# Tuning a minibinder against a bacterial DJ-1/PfpI family protein

The target is a DJ-1/PfpI family protein from bacteria.

Target sequence: MLIQSLIYHDFTLIDLVGALQPLAMIPGAKTEFVAKVEGPISTDSGVVMVANRNFKNASQQPDVLLVPGGGKPSIDILEDKESIDFVALQGERAGWLVGVCTGPLLLAKAGLLKGYRAAAHWAVIDTLDAFGAIPVHERVVIDRNRCTGGGMTAGVDIGLTMVGQLAGKELGQMTEMILEYNPEPPFKTGHPTISDRATIEKAKQMFESIAPEDRIRSIAATE

Starting binder sequence: NRLRPLSEAEQAELAAAIDELDEKFGGLMTPRMKDIMAQSRRHLAENRPDELFSSATRLSGHMLNMDDEAAREEALARNQKIVRIAAGMGDN

The predicted pose of the binder on its target:
């Protein structure tokens, strides 16, 4: 089982490792980290990861293509033709496509979500329709061989869901048990549907600065 | 979970399952799906259950995009047997 992850400077590490940790527990699972340039890749948490492949020497038939999101860098990369062309090529080859947080926007820009039901981070999910995707306001959405979900910690839910899809329900249940995946959010403000108005408004203002809807829609209109 | 090679009985069962899948659904497969089928036959012949699990799982992903819903569901069900046996979670 080959899990191929796109990584790029200042991506959100938990988008990747949240999904990867459950997937890596599949027996014989191997991981490949692909960047435009091999070597050290900064994350938005101060952790530095190593890309052990570039776009030219990446494995051609991954079982899973995993695309993490981020803040502004995940919107900036939508304008990087070389990176989007890699995602498009590998997404047509991969058995399964996984996008976490704003990662679904990279899949969408690559044309891989056109006519598919998909999710993304709550701040950007409605922009998916500009790429011909069908936004579905759920934490995890599976449509055919695409699995997309909400922000950051939803990566764990996505990864566990994918273990079930790839290797069966029983392994999914065991993986969830081993992970002790029974979260107890301390503030209950983790989504606009359950949070207070003040927290929602501040979060929306921050995301309007990081990932403006008008910018994303303008990018979707550009080939 | 697959700690040992496939038995001769497991290999024979998987070969028959792959042949039947190809016979019934090969006409609906894309060139990529046919290439994955060829990879699966090679991995089975070499007794590499981890590689067979991988190629069969990729095939499931591509099968989900088949247009004919009834053919898709039956092809997936047959392929899932191959996936489970290769992973050692088996439908033995």
């Amino acid at each position: 089982m080959l899990i191929q992850s796109l990584i790029y400077h200042d991506f959100t590490l938990i988008d990747l490792v949240g999904a990867l940790q459950p997937l890596a527990m599949i027996p014989g699972a191997k991981t490949e980290f692909v960047a435009k340039v091999e070597g050290p890749i900064s994350t938005d948490s101060g952790v530095v990861m190593v890309a052990n492949r570039n776009f030219k020497n990446a494995s051609q038939q991954p079982d899973v293509l995993l695309v993490p999101g981020g803040g502004k860098p995940s919107i900036d990369i939508l304008e990087d033709k070389e990176s989007i062309d890699f995602v498009a090529l590998q997404g047509e080859r991969a058995g399964w496509l996984v996008g976490v947080c704003t990662g679904p926007l990279l899949l969408a820009k690559a044309g891989l979500l056109k006519g598919y039901r998909a999710a993304a981070h709550w701040a950007v999910i409605d922009t998916l329709d500009a790429f011909g995707a069908i936004p579905v306001h759920e934490r995890v959405v599976i449509d055919r061989n695409r699995c997309t979900g909400g922000g950051m910690t939803a990566g764990v839910d996505i990864g566990l869901t994918m273990v079930g899809q790839l290797a069966g329900k029983e392994l999914g249940q065991m993986t969830e048990m081993i992970l002790e995946y029974n979260p107890e959010p301390p503030f209950k403000t983790g989504h606009p549907t359950i949070s207070d108005r003040a927290t929602i408004e501040k979060a929306k203002q921050m995301f309007e600065s990081i990932a403006p809807e008008d910018r994303i829609r303008s990018i979707a209109a550009t080939e | 979970n697959r700690l040992r090679p496939l038995s001769e009985a497991e290999q024979a069962e998987l070969a028959a399952a792959i042949d039947e899948l190809d016979e019934k659904f090969g006409g609906l497969m894309t060139p990529r799906m046919k290439d994955i089928m060829a990879q699966s036959r090679r991995h089975l012949a070499e007794n590499r259950p981890d590689e067979l699990f991988s190629s069969a799982t990729r095939l499931s992903g591509h099968m989900l995009n088949m247009d004919d819903e009834a053919a898709r569901e039956e092809a997936l069900a047959r392929n899932q047997k191959i996936v489970r046996i290769a992973a050692g979670m088996g439908d033995n």

All structures here are computed models, and the binding outcomes are predicted from them rather than measured.

## Round 1: p.Asn65Asp

Binder Asn65, on helix 3, hydrogen-bonds to target Tyr116 and Asn145. The swap p.Asn65Asp keeps its shape but adds a negative charge. Modeling suggests that the binder loses a great deal of affinity, so the starting design remains the running best.

Asp65 keeps the bond to target Tyr116 and forms a salt bridge with target Arg146, but lets go of Asn145. Aspartate lacks the amide's hydrogen-bond donor, which may matter more here than a new charge pair.

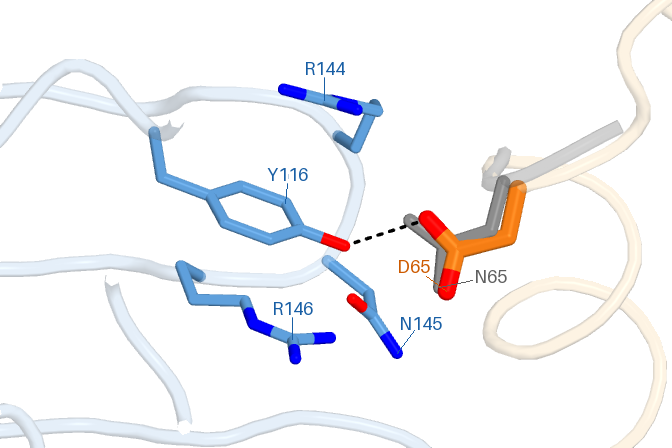
The swap p.Asn65Asp, with the old side chain gray, the new one orange, and target Tyr116, Asn145 and Arg146 blue. These views use one predicted model apiece and draw its polar contacts as dashes; the discussion ignores those that don't recur across predictions.

## Round 2: p.Arg32His and p.Leu64Phe

Binder Arg32, on helix 2, lies against the similarly charged target Arg93. Binder Leu64, on helix 3, rests on target Trp96, Arg144 and Asn145. With p.Arg32His and p.Leu64Phe, the predicted association seems to deteriorate, and neither is kept.

His32 touches target Gln61 and bonds to the backbone of Arg93. Phe64 no longer meets target Asn145, and binder Asn65 loses its bond to that residue. The larger ring may fit poorly, though either swap could be responsible.

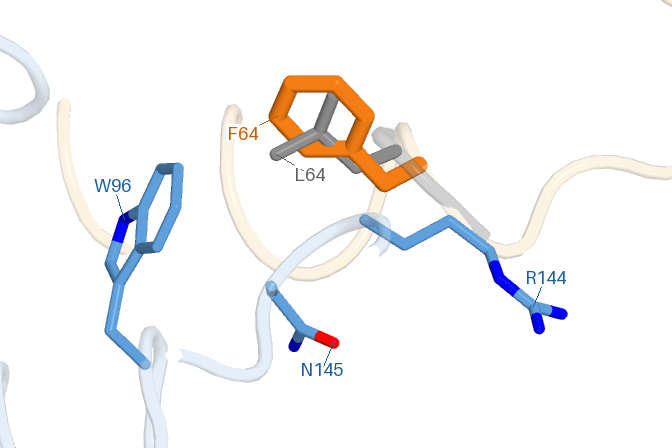
The swap p.Leu64Phe beside target Trp96, Arg144 and Asn145.

## Round 3: p.Leu64Ile

The swap p.Leu64Ile changes only the branching of the binder side chain facing target Trp96, Arg144 and Asn145. The predicted outcome is a greatly destabilized complex, and leucine stays.

The model finds no reliable placement for this variant. Isoleucine branches next to the backbone, so it may crowd a spot where helix 3 runs close to the target.

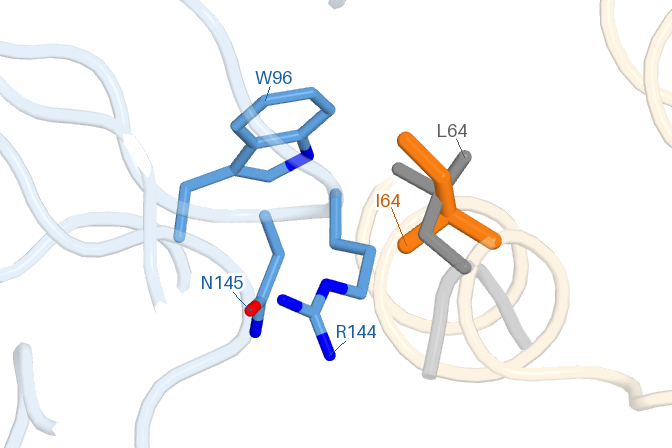
The swap p.Leu64Ile with target Trp96, Arg144 and Asn145.

## Round 4: p.Asn1Tyr and p.Ser54Tyr

Binder Asn1, in the opening loop, touches target Pro27, while binder Ser54, on helix 3, hydrogen-bonds to target Asp63. When it comes to p.Asn1Tyr and p.Ser54Tyr, predicted binding gets much worse. Both are dropped.

The complex is too uncertain for its contacts to be read. A bulky ring replacing a small interface serine is a plausible cause, but its effect is not isolated.

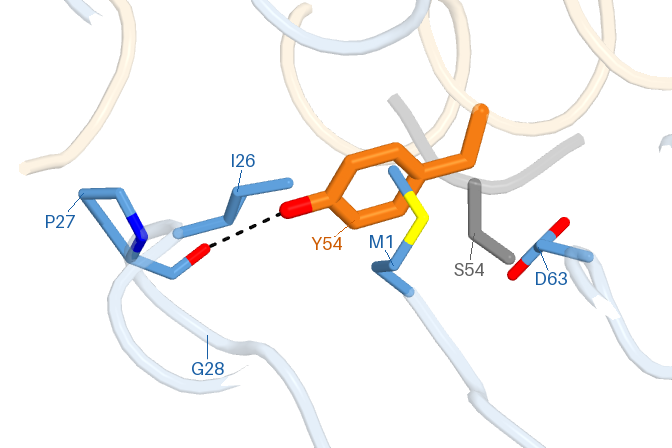
The swap p.Ser54Tyr near target Met1, Ile26 and Asp63.

## Round 5: p.Leu64Ala, p.Arg84Leu and p.Ala87Leu

The swap p.Leu64Ala trims the side chain lying on target Trp96, Arg144 and Asn145. On binder helix 4, p.Arg84Leu and p.Ala87Leu replace residues with no lasting target contact. Modeling suggests that the binder gains affinity, and this becomes the running best.

Ala64 still meets target Arg144 and Asn145, and binder Ser60 gains a hydrogen bond to target Trp96. Leu87 settles against target Ala167, which Leu84 only grazes. Less bulk at position 64 may seat helix 3 better, although the added hydrophobic contact could also contribute.

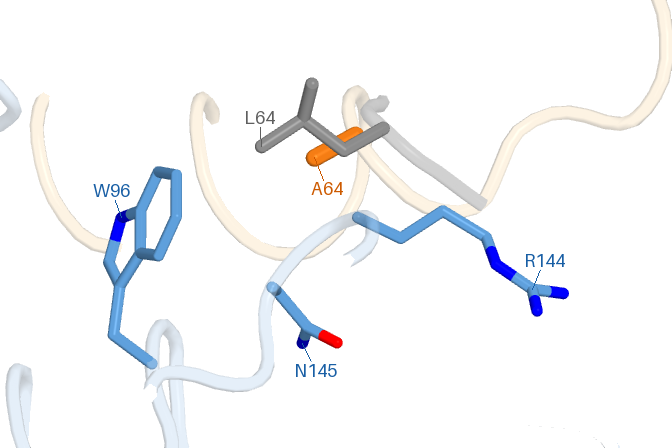
The swap p.Leu64Ala facing target Trp96, Arg144 and Asn145.

## Round 6: p.Phe53Leu and p.Leu84Arg

Binder Phe53, on helix 3, sits against target Met1 and Ile26, and binder Leu84 brushes target Ala167 and Gly168. With p.Phe53Leu and the reversion p.Leu84Arg, the modeled association seems to improve. Both carry forward.

Leu53 contacts only target Met1, and Arg84 skims target Ala167, which binder Leu87 leaves. Binder Ala64 and Leu76 now reach target Trp96. The smaller residue at 53 may let the helices settle toward that tryptophan, but neither swap can claim the credit alone.

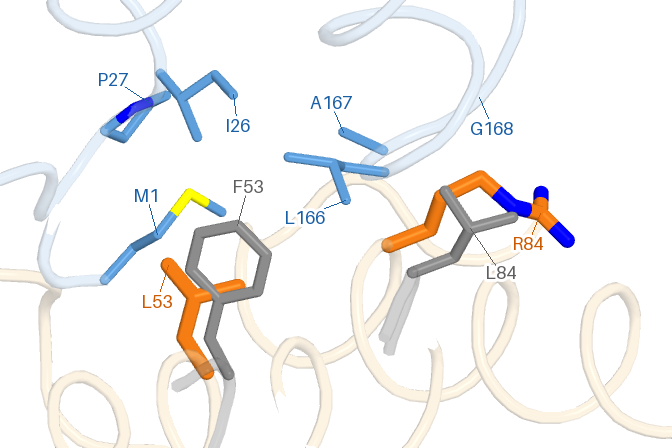
The swaps p.Phe53Leu and p.Leu84Arg with target Met1, Ile26, Ala167 and Gly168.

## Round 7: p.Val83Ile

Binder Val83, on helix 4, touches target Ala167, and p.Val83Ile lengthens it by one carbon. The computed outcome is a more stable complex, making this the running best.

Ile83 spans target Leu166 and Ala167. Binder Arg84 now rests on Ala167 too, and binder Gln80 bonds to the backbone of target Gly164. The extra carbon probably fills a hydrophobic gap against this target helix.

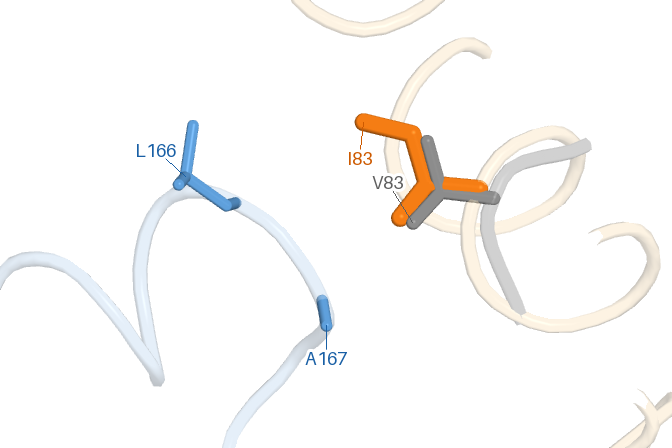
The swap p.Val83Ile beside target Leu166 and Ala167.

## Round 8: p.Lys24Phe, p.Leu53Phe and p.Ala64Leu

The swap p.Lys24Phe alters a helix 1 residue with no persistent target contact. Alongside it, p.Leu53Phe and p.Ala64Leu restore the starting residues at positions touching target Met1 and Trp96, respectively. For this combination, predicted binding gets much worse, and the running best stands.

Phe24 stays out of contact. Phe53 and Leu64 both touch more of the target, yet hydrogen bonds vanish between binder Ser60 and target Trp96 and between binder Arg58 and the target Gln61 backbone. The added bulk may shift helix 3: broader contact need not mean a better fit.

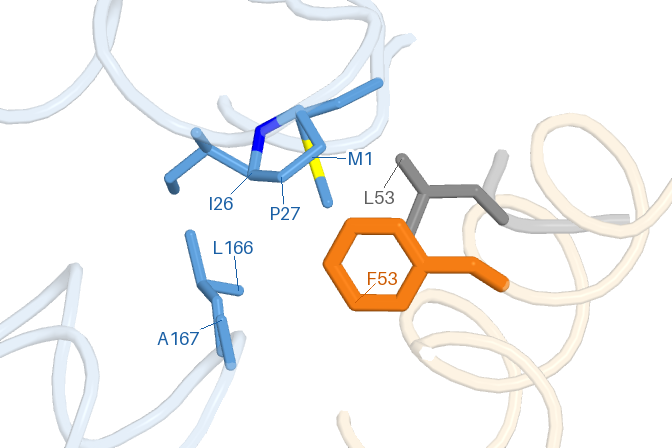
The swap p.Leu53Phe among target Met1, Ile26, Leu166 and Ala167.

## Round 9: p.Ile83Glu

Binder Ile83 lies against target Leu166 and Ala167. Modeling suggests that, upon p.Ile83Glu, the binder suffers a large loss of affinity, so isoleucine stays.

No dependable binding arrangement emerges. Burying a carboxylate against nonpolar residues is likely costly, consistent with valine and isoleucine both being accommodated here.

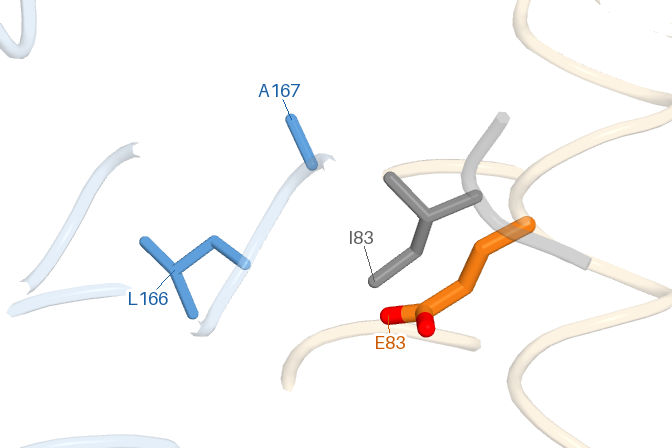
The swap p.Ile83Glu with target Leu166 and Ala167.

## Round 10: p.Arg32Tyr

In the running best, binder Arg32 hydrogen-bonds to the backbone of target Glu92. With p.Arg32Tyr, the predicted association seems to hold at about the same level, and the swap is not adopted.

Tyr32 leans on target Gln61 and Arg93, bonding to the former and to the latter's backbone. One set of contacts apparently substitutes for another.

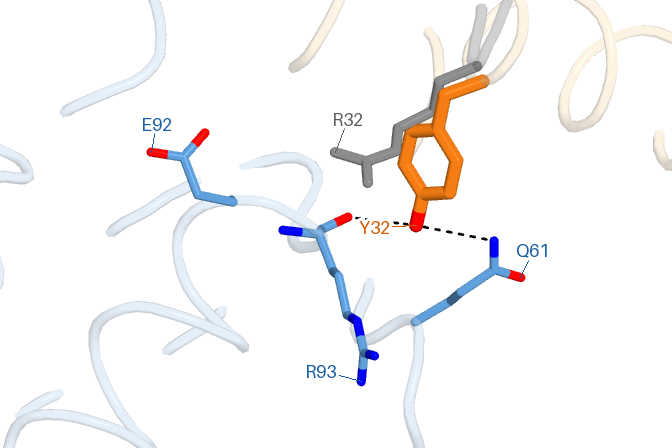
The swap p.Arg32Tyr near target Gln61, Glu92 and Arg93.

## Round 11: p.Leu3Val, p.His62Met and p.Ala64Glu

Binder Leu3, in the opening loop, touches target Pro27. On helix 3, binder His62 bonds to the backbones of target Arg93 and Ala94, and binder Ala64 meets target Trp96. The predicted outcome of p.Leu3Val, p.His62Met and p.Ala64Glu is a far less stable complex. None is kept.

Val3 retains its contact, but Met62 merely brushes target Gly95. Glu64 bonds to target Gln165, while binder Arg58, Gly61 and Asn65 lose hydrogen bonds. Methionine cannot reproduce histidine's bonding, and a larger residue at 64 may compound the damage.

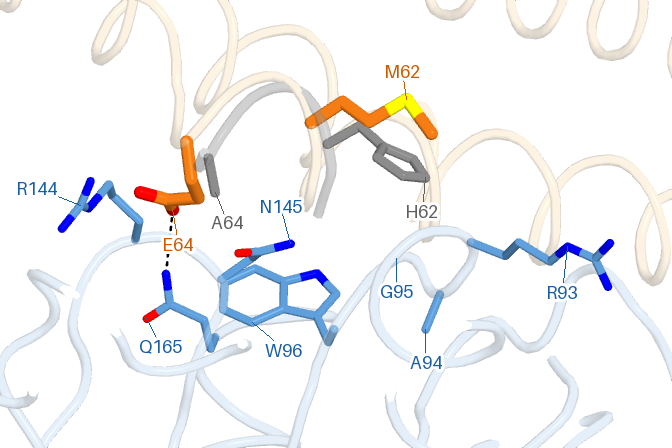
The swaps p.Ala64Glu and p.His62Met with target Arg93, Ala94, Trp96 and Gln165.

## Round 12: p.Ser54His and p.Gly61Thr

On helix 3, binder Ser54 bonds to target Asp63, and the backbone of binder Gly61 bonds to target Asn145. As for p.Ser54His with p.Gly61Thr, computed binding gets much worse, and both are discarded.

The model cannot place this binder with any certainty. Both swaps enlarge small interface residues, so crowding at either site is a reasonable guess.

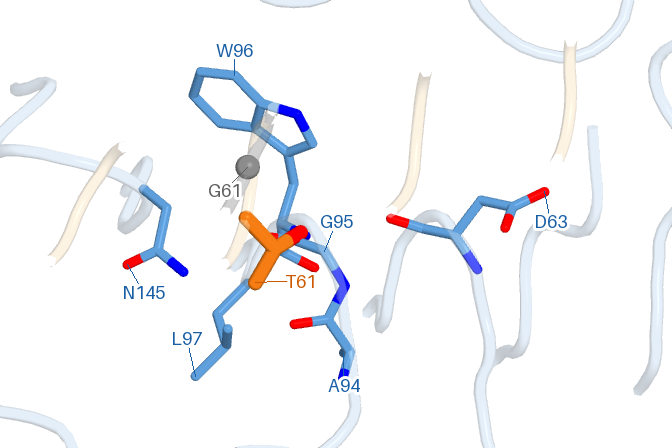
The swap p.Gly61Thr, with the variant laid onto the earlier design's pose, near target Gly95, Trp96 and Asn145.

## Round 13: p.Leu53Arg

Binder Leu53 rests on target Met1. Modeling suggests that p.Leu53Arg costs the binder much of its affinity, so leucine remains.

Arg53 only skims target Met1, Ile26 and Pro27, and binder Thr57 loses touch with target Met1 and Leu166. A long, charged side chain seems ill suited to this nonpolar patch.

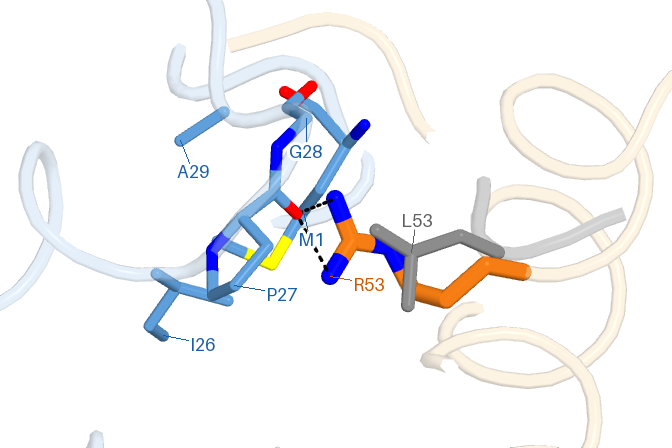
The swap p.Leu53Arg beside target Met1, Ile26 and Pro27.

## Round 14: p.Thr57Ser and p.Leu87Ala

Binder Thr57, on helix 3, contacts target Met1, Asp63 and Leu166, and its backbone bonds to target Trp96. Binder Leu87 now lies on target Ile26 and Pro27. With p.Thr57Ser and p.Leu87Ala, the modeled association seems to weaken. Neither carries forward.

Ser57 gives up target Leu166 and the Trp96 bond, while Ala87 keeps only target Pro27. Both swaps remove nonpolar surface, so either may loosen the packing.

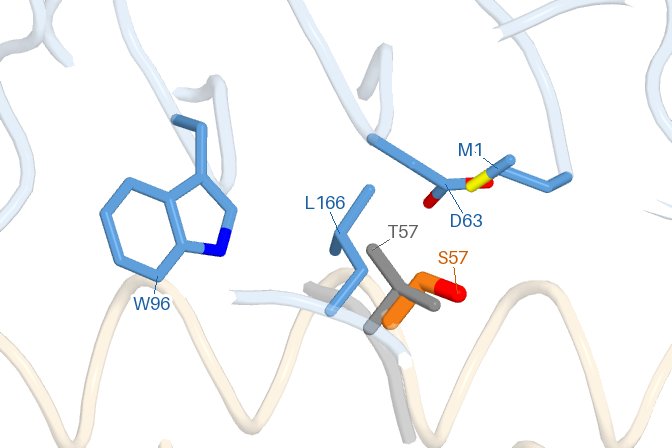
The swap p.Thr57Ser among target Met1, Asp63, Trp96 and Leu166.

## Round 15: p.Leu53Phe and p.Arg58Ser

Binder Leu53 touches target Met1. Binder Arg58, on helix 3, lies along target Gln61, Pro62 and Asp63, bonding to the Gln61 backbone and forming a salt bridge with Asp63. The predicted outcome of p.Leu53Phe and p.Arg58Ser is strong destabilization, leaving the running best unchanged.

Phe53 extends to target Ile26 and Gly28, while Ser58 offers only a hydrogen bond to target Asp63. Losing arginine's charge and reach probably hurts, though phenylalanine may share the blame.

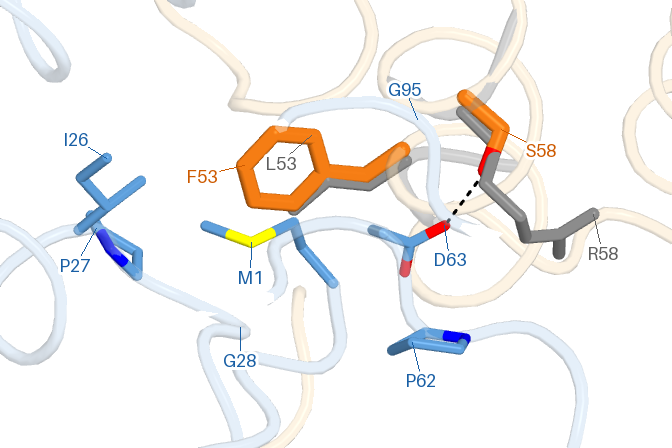
The swaps p.Arg58Ser and p.Leu53Phe with target Met1, Ile26, Pro62 and Asp63.

## Round 16: p.Ser60Lys and p.Leu76Glu

Binder Ser60, on helix 3, bonds to target Trp96, and binder Leu76, on helix 4, sits against target Trp96 and Gln165. When it comes to p.Ser60Lys and p.Leu76Glu, predicted binding gets much worse. Both are set aside.

Lys60 lies along target Trp96 but bonds instead to the target Gln165 backbone, and Glu76 makes no lasting contact. The tryptophan seems to prefer a small polar partner and hydrophobic cover to these charged neighbors, though the two effects cannot be separated.

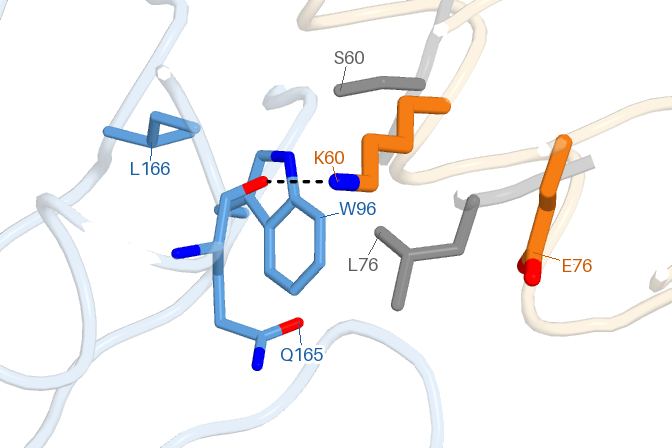
The swaps p.Ser60Lys and p.Leu76Glu near target Trp96, Gln165 and Leu166.

## What the predictions favor

The overall best is the design from round 7: NRLRPLSEAEQAELAAAIDELDEKFGGLMTPRMKDIMAQSRRHLAENRPDELLSSATRLSGHMANMDDEAAREEALARNQKIIRIALGMGDN

It differs from the start by p.Phe53Leu, p.Leu64Ala, p.Val83Ile and p.Ala87Leu. Its interface is modeled with confidence, and its predicted binding is far better than that of the starting design.

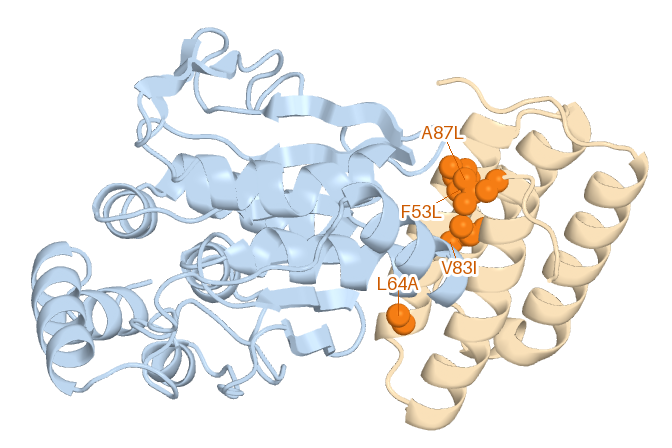
The final complex, with the target pale blue, the binder pale orange and the side chains that differ from the start as orange spheres.

The predictions favor a binder whose helix 3 lies close across target Asp63, Trp96 and Asn145, with small residues at binder positions 54, 60, 61 and 64. The favored polar pairings join binder Ser54 and Arg58 to target Asp63, binder Ser60 to target Trp96, binder His62 to the target backbone at Arg93 and Ala94, and binder Asn65 to target Tyr116. Much of this rests on combined swaps, so individual contributions remain uncertain.

Around these bonds, the models prefer moderately sized side chains that supply nonpolar surface: binder Leu53 and Thr57 on target Met1, binder Leu76 on target Trp96, binder Ile83 on target Leu166 and Ala167, and binder Leu87 on target Ile26 and Pro27. Binder position 32 accepts arginine or tyrosine. The clearest things to avoid, each shown by a single swap, are arginine at 53, isoleucine at 64, aspartate at 65 and glutamate at 83. More broadly, the predictions disfavor extra bulk on the target-facing side of helix 3, even when it brings new contacts.